A proline lies exposed on one of the target's helices, its ring offering a small hydrophobic surface beside a phenylalanine and among several acidic side chains. This is our site on a bacterial enzyme, 5-carboxymethyl-2-hydroxymuconate delta-isomerase.

Here is the target: MPHFIVEATDNLKKSFDFQPLFAEIHEYLASTGVFPLGGIRSRVHWVDVYRMADGKEDDAFIHITLKIGAGRSVECLKPIGEQVFKRLTDFFAPLFAERYFALSFEICEIHEVLNFKKNNVHLRFK

And here is our starting design, a 66-residue minibinder: SEQERRRRALERIASRFYREAEANRGNKPLFETAVAGLKMILNIARKHGDERLESFVEVLLLELAD

Folding the sequences together gives this model.
Amino acid sequence: MPHFIVEATDNLKKSFDFQPLFAEIHEYLASTGVFPLGGIRSRVHWVDVYRMADGKEDDAFIHITLKIGAGRSVECLKPIGEQVFKRLTDFFAPLFAERYFALSFEICEIHEVLNFKKNNVHLRFK
Amino acid sequence: SEQERRRRALERIASRFYREAEANRGNKPLFETAVAGLKMILNIARKHGDERLESFVEVLLLELAD
């Protein structure tokens, strides 16, 4: 059940639409054979209290976390993470051209045992 | 100038999004992502009052609507 979690400084709000990016990321992740489509969910958390560097410029950041269940090797996950990050850099390229901007991405694992879930969205893809 | 440098970089990126959209007319997620990229550049052009960049991107969007 991958969670694609975007934290974005709210000085970027209304600059672009995340929905097409989410659709592309969901399709890519499902295409790997590692993540069933019905388990993938994305969101944006707009951050209204933040500080970058010395706090003196109108800087922006987007930090993205792909949070997944435990049990996959780094060898499995690294090429997936590299492909996701490439798609992110390609999509956000206009921001780097326009302004000071920081983009970062990480993959995190949910605890193997302390992971509780129930999801009937999977039924839509059977 | 800084504005001219920014405009040239954004035109290059817009051309890339356009080519990606054209190549992926049959792949809805990829097509819509490339179009969203173009719309992001259009918003930047309007924010900075760059009418030349705005017109450049508007033409690309019109060609994709065909």

All the structures and binding effects we will see are computed, with none measured.

That proline is the target's Pro94, and the phenylalanine is Phe91. The binder's first helix runs along the target from Asp90 to Glu98. Its second helix crosses the same patch and also reaches the target's Pro20, Glu24 and the loop around Phe16. Each variant is made from the best design so far, the current lead, and compared with it.

We begin with A36G, which in this model appears to leave the binder worse at binding the target. The binder's Ala36, on the second helix, rests against the target's Pro20 and Phe91. Glycine only grazes Phe91, and the binder's Pro29 and Glu32 also lose packing. Removing the methyl group probably leaves a gap, and glycine may loosen the helix. We keep the starting design.

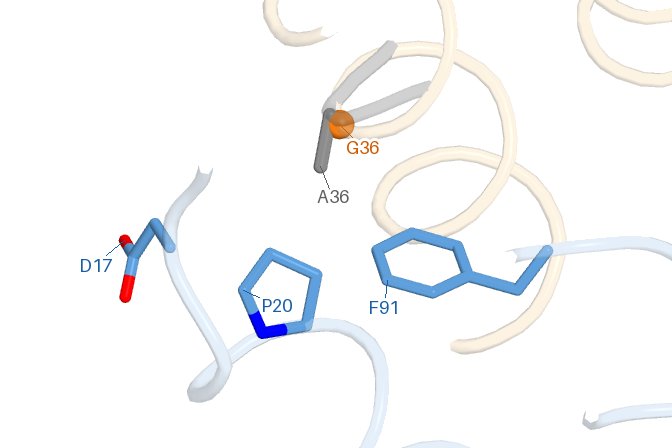
A36G beside the target's Asp17, Pro20 and Phe91, with the old side chain gray, the new one orange and target residues blue. Here and below, any dashes link polar atoms that lie close in one sampled model; the text follows the consensus of the predictions, so the two can differ.

Here is the binder carrying A36M and K47R, which is predicted to outperform the current lead by a wide margin. Met36 keeps alanine's contacts and extends to the target's Phe16 and Asp17. Farther along the helix, Arg47 preserves lysine's salt bridge to the target's Glu98 and no longer sits close to its positively charged Arg99. Better hydrophobic filling and less repulsion are both plausible, and we cannot divide the credit. Both mutations go forward.

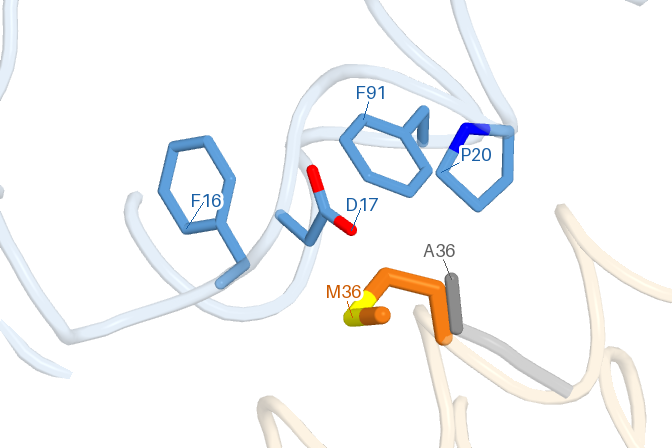
A36M with the target's Phe16, Asp17, Pro20 and Phe91.

Judged against this new lead, the variant with F17Y and H48D has a far looser predicted hold, and it cannot be placed reliably on the target. The binder's Phe17 had covered the target's Phe91 and Pro94, while its His48 hydrogen-bonded to Glu98. Tyrosine brings a hydroxyl to a greasy patch, and aspartate sets one negative charge against another. Either could be responsible.

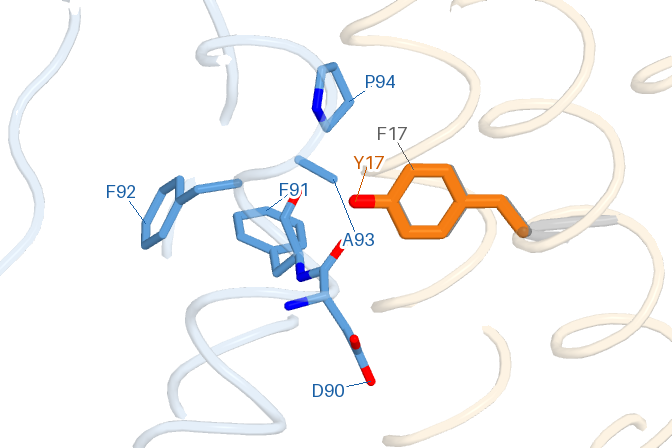
F17Y overlaid on the earlier design's pose, near the target's Asp90, Phe91 and Pro94.

N27K, in a binder loop, strongly disfavors binding in the prediction. The binder's Asn27 only brushes the target's Glu27, and a lysine might seem a natural partner for that acid, yet no dependable bound arrangement emerges. The contacts do not explain this. Perhaps asparagine helps shape the loop.

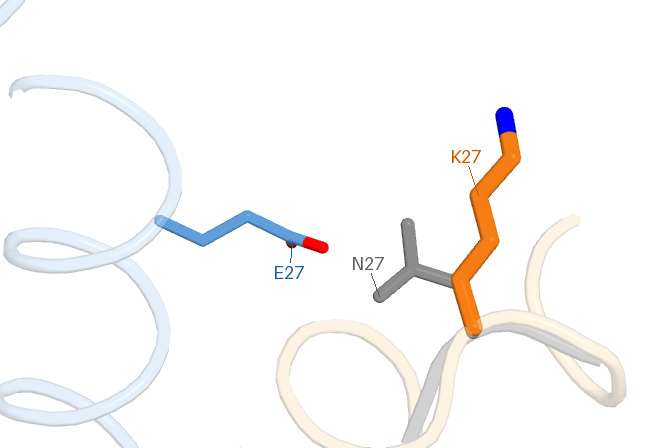
N27K overlaid on the earlier design's pose, beside the target's Glu27.

For T33K with I44K, the computation flags a possible large loss of affinity, with the binder's position left uncertain. The binder's Thr33 had hydrogen-bonded to the target's Glu24 and the backbone of Pro20, while also nestling against Phe91. Its Ile44 lay against the target's Pro94 and Glu98. Despite the nearby acids, long charged lysines are probably poor substitutes in such close packing, though neither is tested alone.

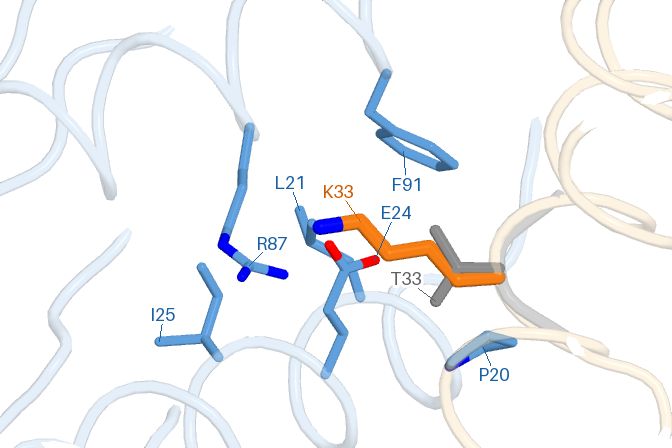
T33K overlaid on the earlier design's pose, among the target's Pro20, Glu24, Arg87 and Phe91.

Together, P29A and H48D appear to leave the modelled binder much worse at binding, with no well-defined complex. The binder's Pro29, early in the second helix, had touched the target's Ala23 and Glu24, and alanine offers less surface. H48D again points an acid toward the target's Glu98. Its recurrence makes it a suspect, but we have not separated it from its partners.

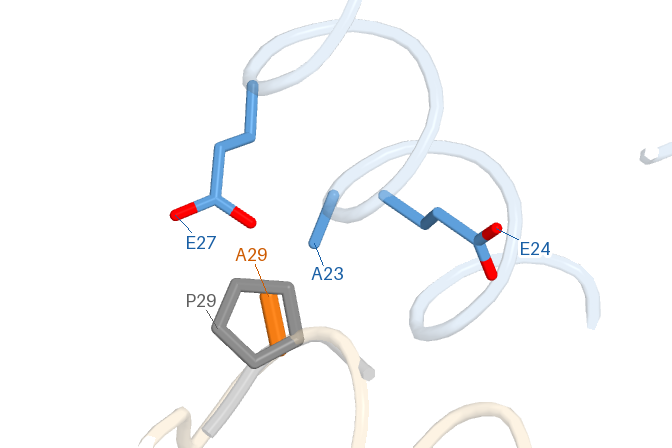
P29A overlaid on the earlier design's pose, facing the target's Ala23, Glu24 and Glu27.

With I41M, the binder is predicted to fall far short of the current lead. The binder's Ile41 sits against the target's Pro94, and with methionine there the docking becomes unreliable. Both side chains are hydrophobic, so I would infer that shape matters: a compact, branched residue may fit where a longer, flexible one does not.

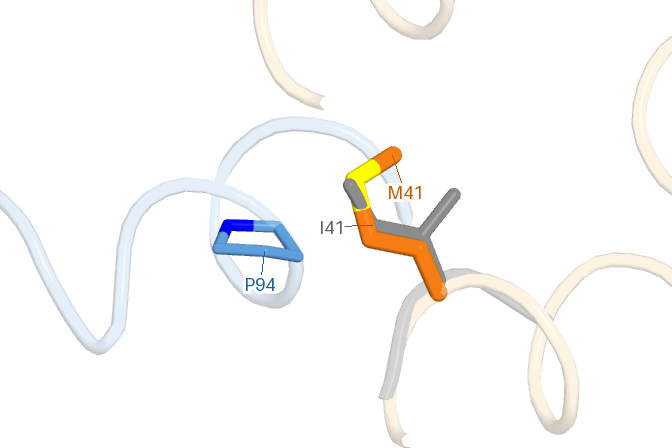
I41M overlaid on the earlier design's pose, next to the target's Pro94.

The P29V variant has a firmer computed hold than the current lead. Valine keeps proline's contacts with the target's Ala23 and Glu24 and also reaches Glu27, although the binder's Glu32 slips back from the target's Pro20. Valine's branches may cover the hydrocarbon portions of those glutamates more fully. P29V joins A36M and K47R in the current lead.

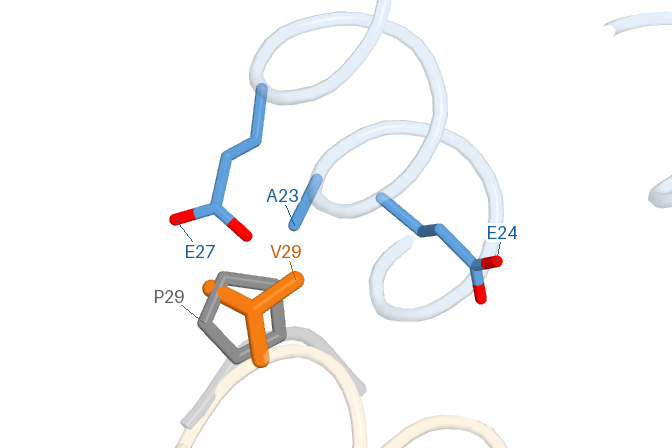
P29V against the target's Ala23, Glu24 and Glu27.

The pair R6Y and H48P weighs heavily against binding in the model, leaving no trustworthy placement. The binder's Arg6 and His48, on different helices, both met the target's Glu98. Tyrosine removes a positive charge near that acid, while proline gives up histidine's hydrogen bond and may distort the helix. Either or both could matter.

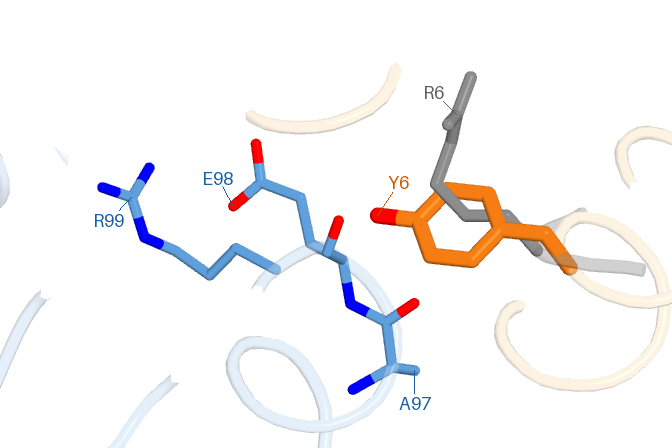
R6Y overlaid on the earlier design's pose, near the target's Ala97, Glu98 and Arg99.

L10D is flagged for a possible steep drop in predicted affinity. The binder's Leu10, on the first helix, covers the target's Pro94 and Ala97, and the aspartate variant finds no convincing fit. Those nonpolar side chains offer a carboxylate nothing in return for the water it would shed, which is the likely difficulty.

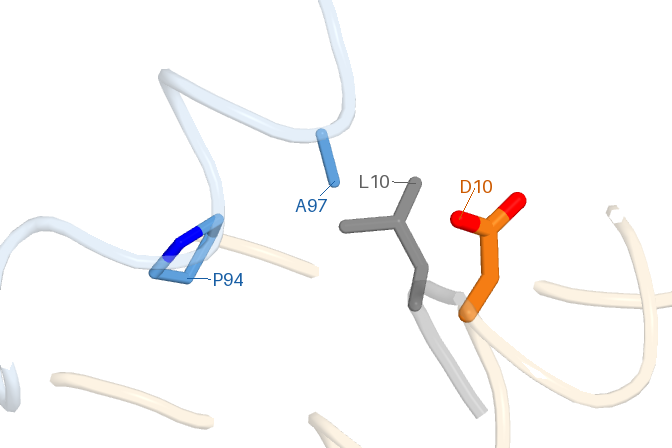
L10D overlaid on the earlier design's pose, by the target's Pro94 and Ala97.

In this model, E32K leaves the binder about as good at binding as before. Glutamate and lysine alike only skim the target's Pro20 from the second helix. Reversing the charge probably matters little because the side chain is so peripheral. The current lead keeps Glu32.

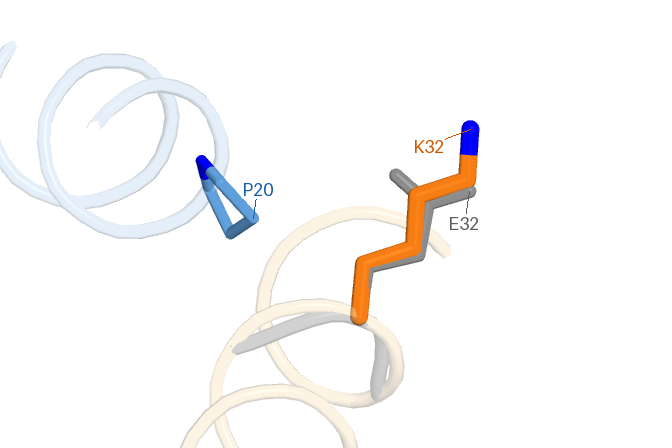
E32K beside the target's Pro20.

Next comes the binder carrying V29F and L30V, which roughly matches the current lead in predicted binding. Phe29 meets the same target residues as valine, Ala23, Glu24 and Glu27, while the shorter Val30 almost loses leucine's contact with Glu24. The binder's Thr33 shifts its packing from the target's Pro20 to Glu24. The mutations may each be neutral or may offset one another, and neither is kept.

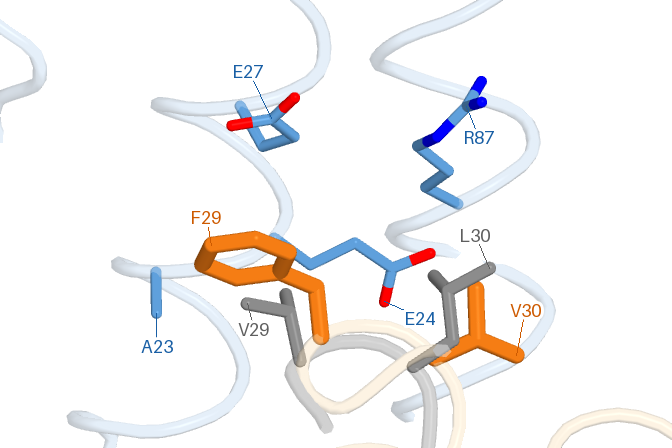
V29F and L30V with the target's Ala23, Glu24, Glu27 and Arg87.

With I13V and G37E, the expected hold is far looser than the current lead's, and the binding geometry is unresolved. The binder's Ile13 leaned on the target's Ala93 and Pro94, and valine shortens that reach. Its Gly37 lay just within touch of the target's Phe91 and Pro94, so glutamate may force bulk and charge into a tight nonpolar space. That is a tempting explanation, but the mutations arrive together.

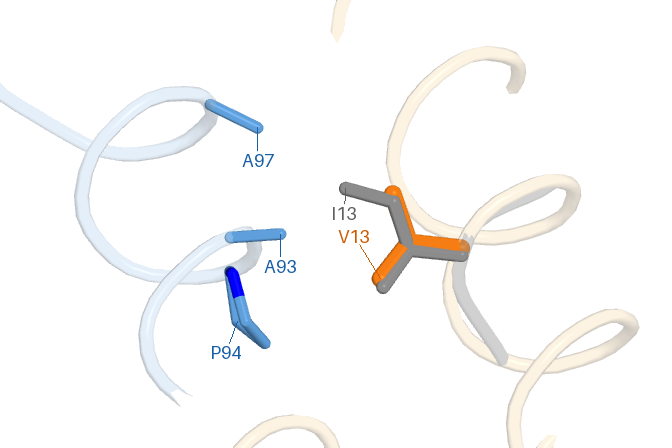
I13V overlaid on the earlier design's pose, near the target's Ala93, Pro94 and Ala97.

I44L has an essentially neutral influence on computed binding. Leucine retains isoleucine's contacts with the target's Pro94 and Glu98 and adds Leu95. The binder's Asn43 settles against the target's Ser15, but its Arg47 comes near the like-charged Arg99. These shifts may cancel, and the position seems to accept either branched hydrophobe. We stay with Ile44.

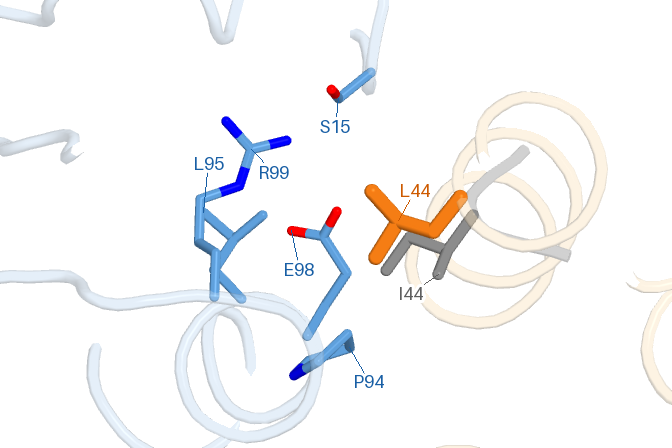
I44L among the target's Pro94, Leu95, Glu98 and Arg99.

For F17L, the prediction flags a possible loss of affinity. Where the binder's phenylalanine lay against the target's Phe91 and Pro94, leucine makes no lasting contact. The neighboring binder residue Arg16 loses its packing and backbone hydrogen bond with the target's Asp90, and Thr33 loses packing against the target's Pro20. The ring seems to supply reach and to steady the surrounding interface. Phe17 stays.

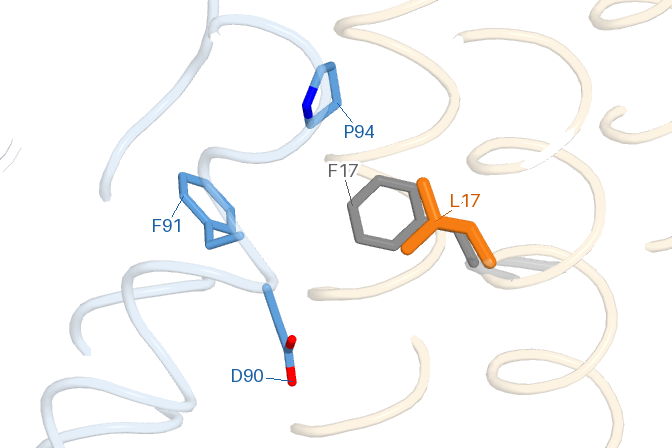
F17L facing the target's Asp90, Phe91 and Pro94.

At the same position, F17I appears to leave the modelled binder worse at binding. Isoleucine also fails to stay in touch with the target, and the binder's Arg16 again loses packing against the target's Asp90. Hydrophobicity alone seems insufficient here. Recall that the variant containing tyrosine also fared poorly, albeit with another mutation, so we cannot assume that any aromatic ring will do.

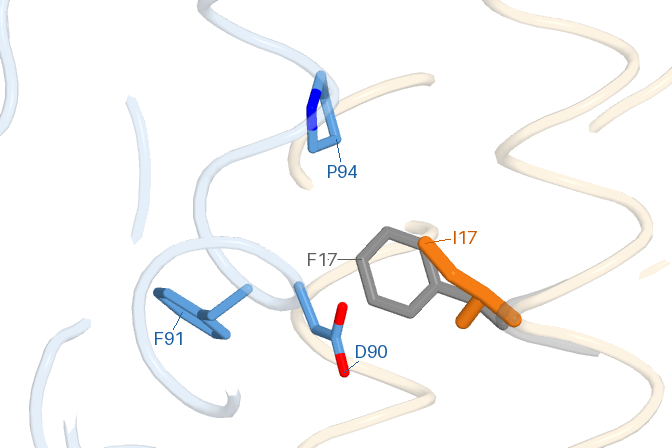
F17I facing the target's Asp90, Phe91 and Pro94.

Here the binder carries N43A, and it is predicted to perform about level with the current lead. The binder's Asn43 hydrogen-bonds to the backbone of the target's Ser15, which alanine scarcely reaches. A bond at the rim may be worth little when water can take its place. The mutation is not carried forward.

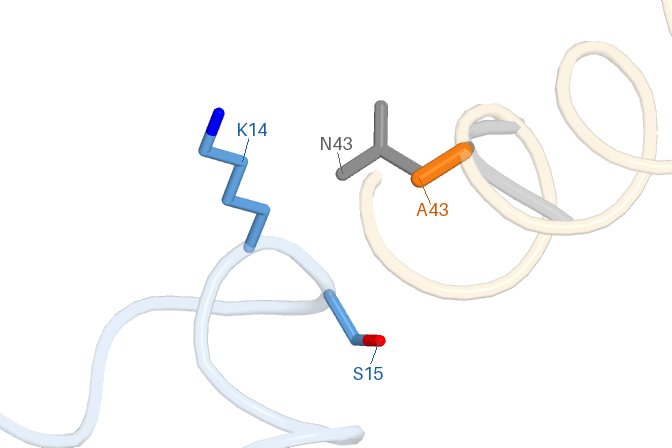
N43A near the target's Lys14 and Ser15.

Judged against the current lead, the variant with R6N and E32V has a far looser computed hold and no credible docked position. Asparagine replaces the binder's long, positive Arg6 beside the target's Glu98, and valine replaces a glutamate that hardly met the target's Pro20. Since position 32 tolerated lysine, suspicion leans toward R6N, but valine is less comfortable in a helix and could contribute.

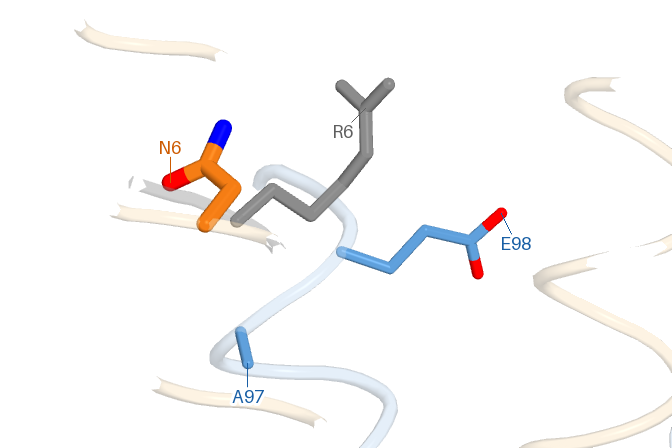
R6N overlaid on the earlier design's pose, beside the target's Ala97 and Glu98.

The best design overall therefore carries P29V, A36M and K47R. It is predicted to bind far better than the start, and its interface is modelled with confidence.

Here is its sequence: SEQERRRRALERIASRFYREAEANRGNKVLFETAVMGLKMILNIARRHGDERLESFVEVLLLELAD

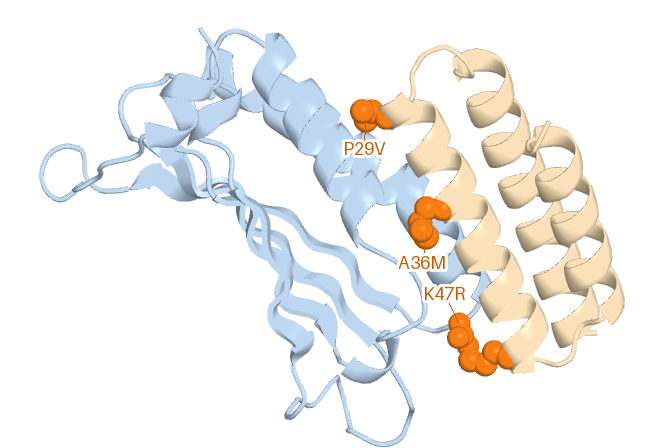
The final complex, with the target pale blue, the binder pale orange and the side chains that differ from the start as orange spheres.

So what does this target want? The predictions favor close hydrophobic cover over its Phe91 and Pro94. On the binder, that means leucine at 10, phenylalanine at 17, isoleucine at 41 and isoleucine or leucine at 44, supported by Ile13 and Met40, though Met40 is never varied. They favor methionine at 36, reaching toward the target's Phe16, together with arginine at 47, and valine over proline at 29.

Around that center, the favored design keeps Thr33 hydrogen-bonded to the target's Glu24 and Pro20, Arg16 against Asp90, and Arg6, Arg47 and His48 around Glu98. The evidence for these polar positions is indirect or comes from paired mutations. The binder's positions 32 and 43 look more forgiving.

The predictions argue against glycine at binder position 36, leucine or isoleucine at 17, methionine at 41, lysine at 27 and aspartate at 10. More tentatively, they argue against an acid facing the target's Glu98 and against charged side chains elsewhere in the hydrophobic center. Although the site is rimmed with acids, the modelled preference is for a nonpolar surface of the right shape, with charges kept at its edge.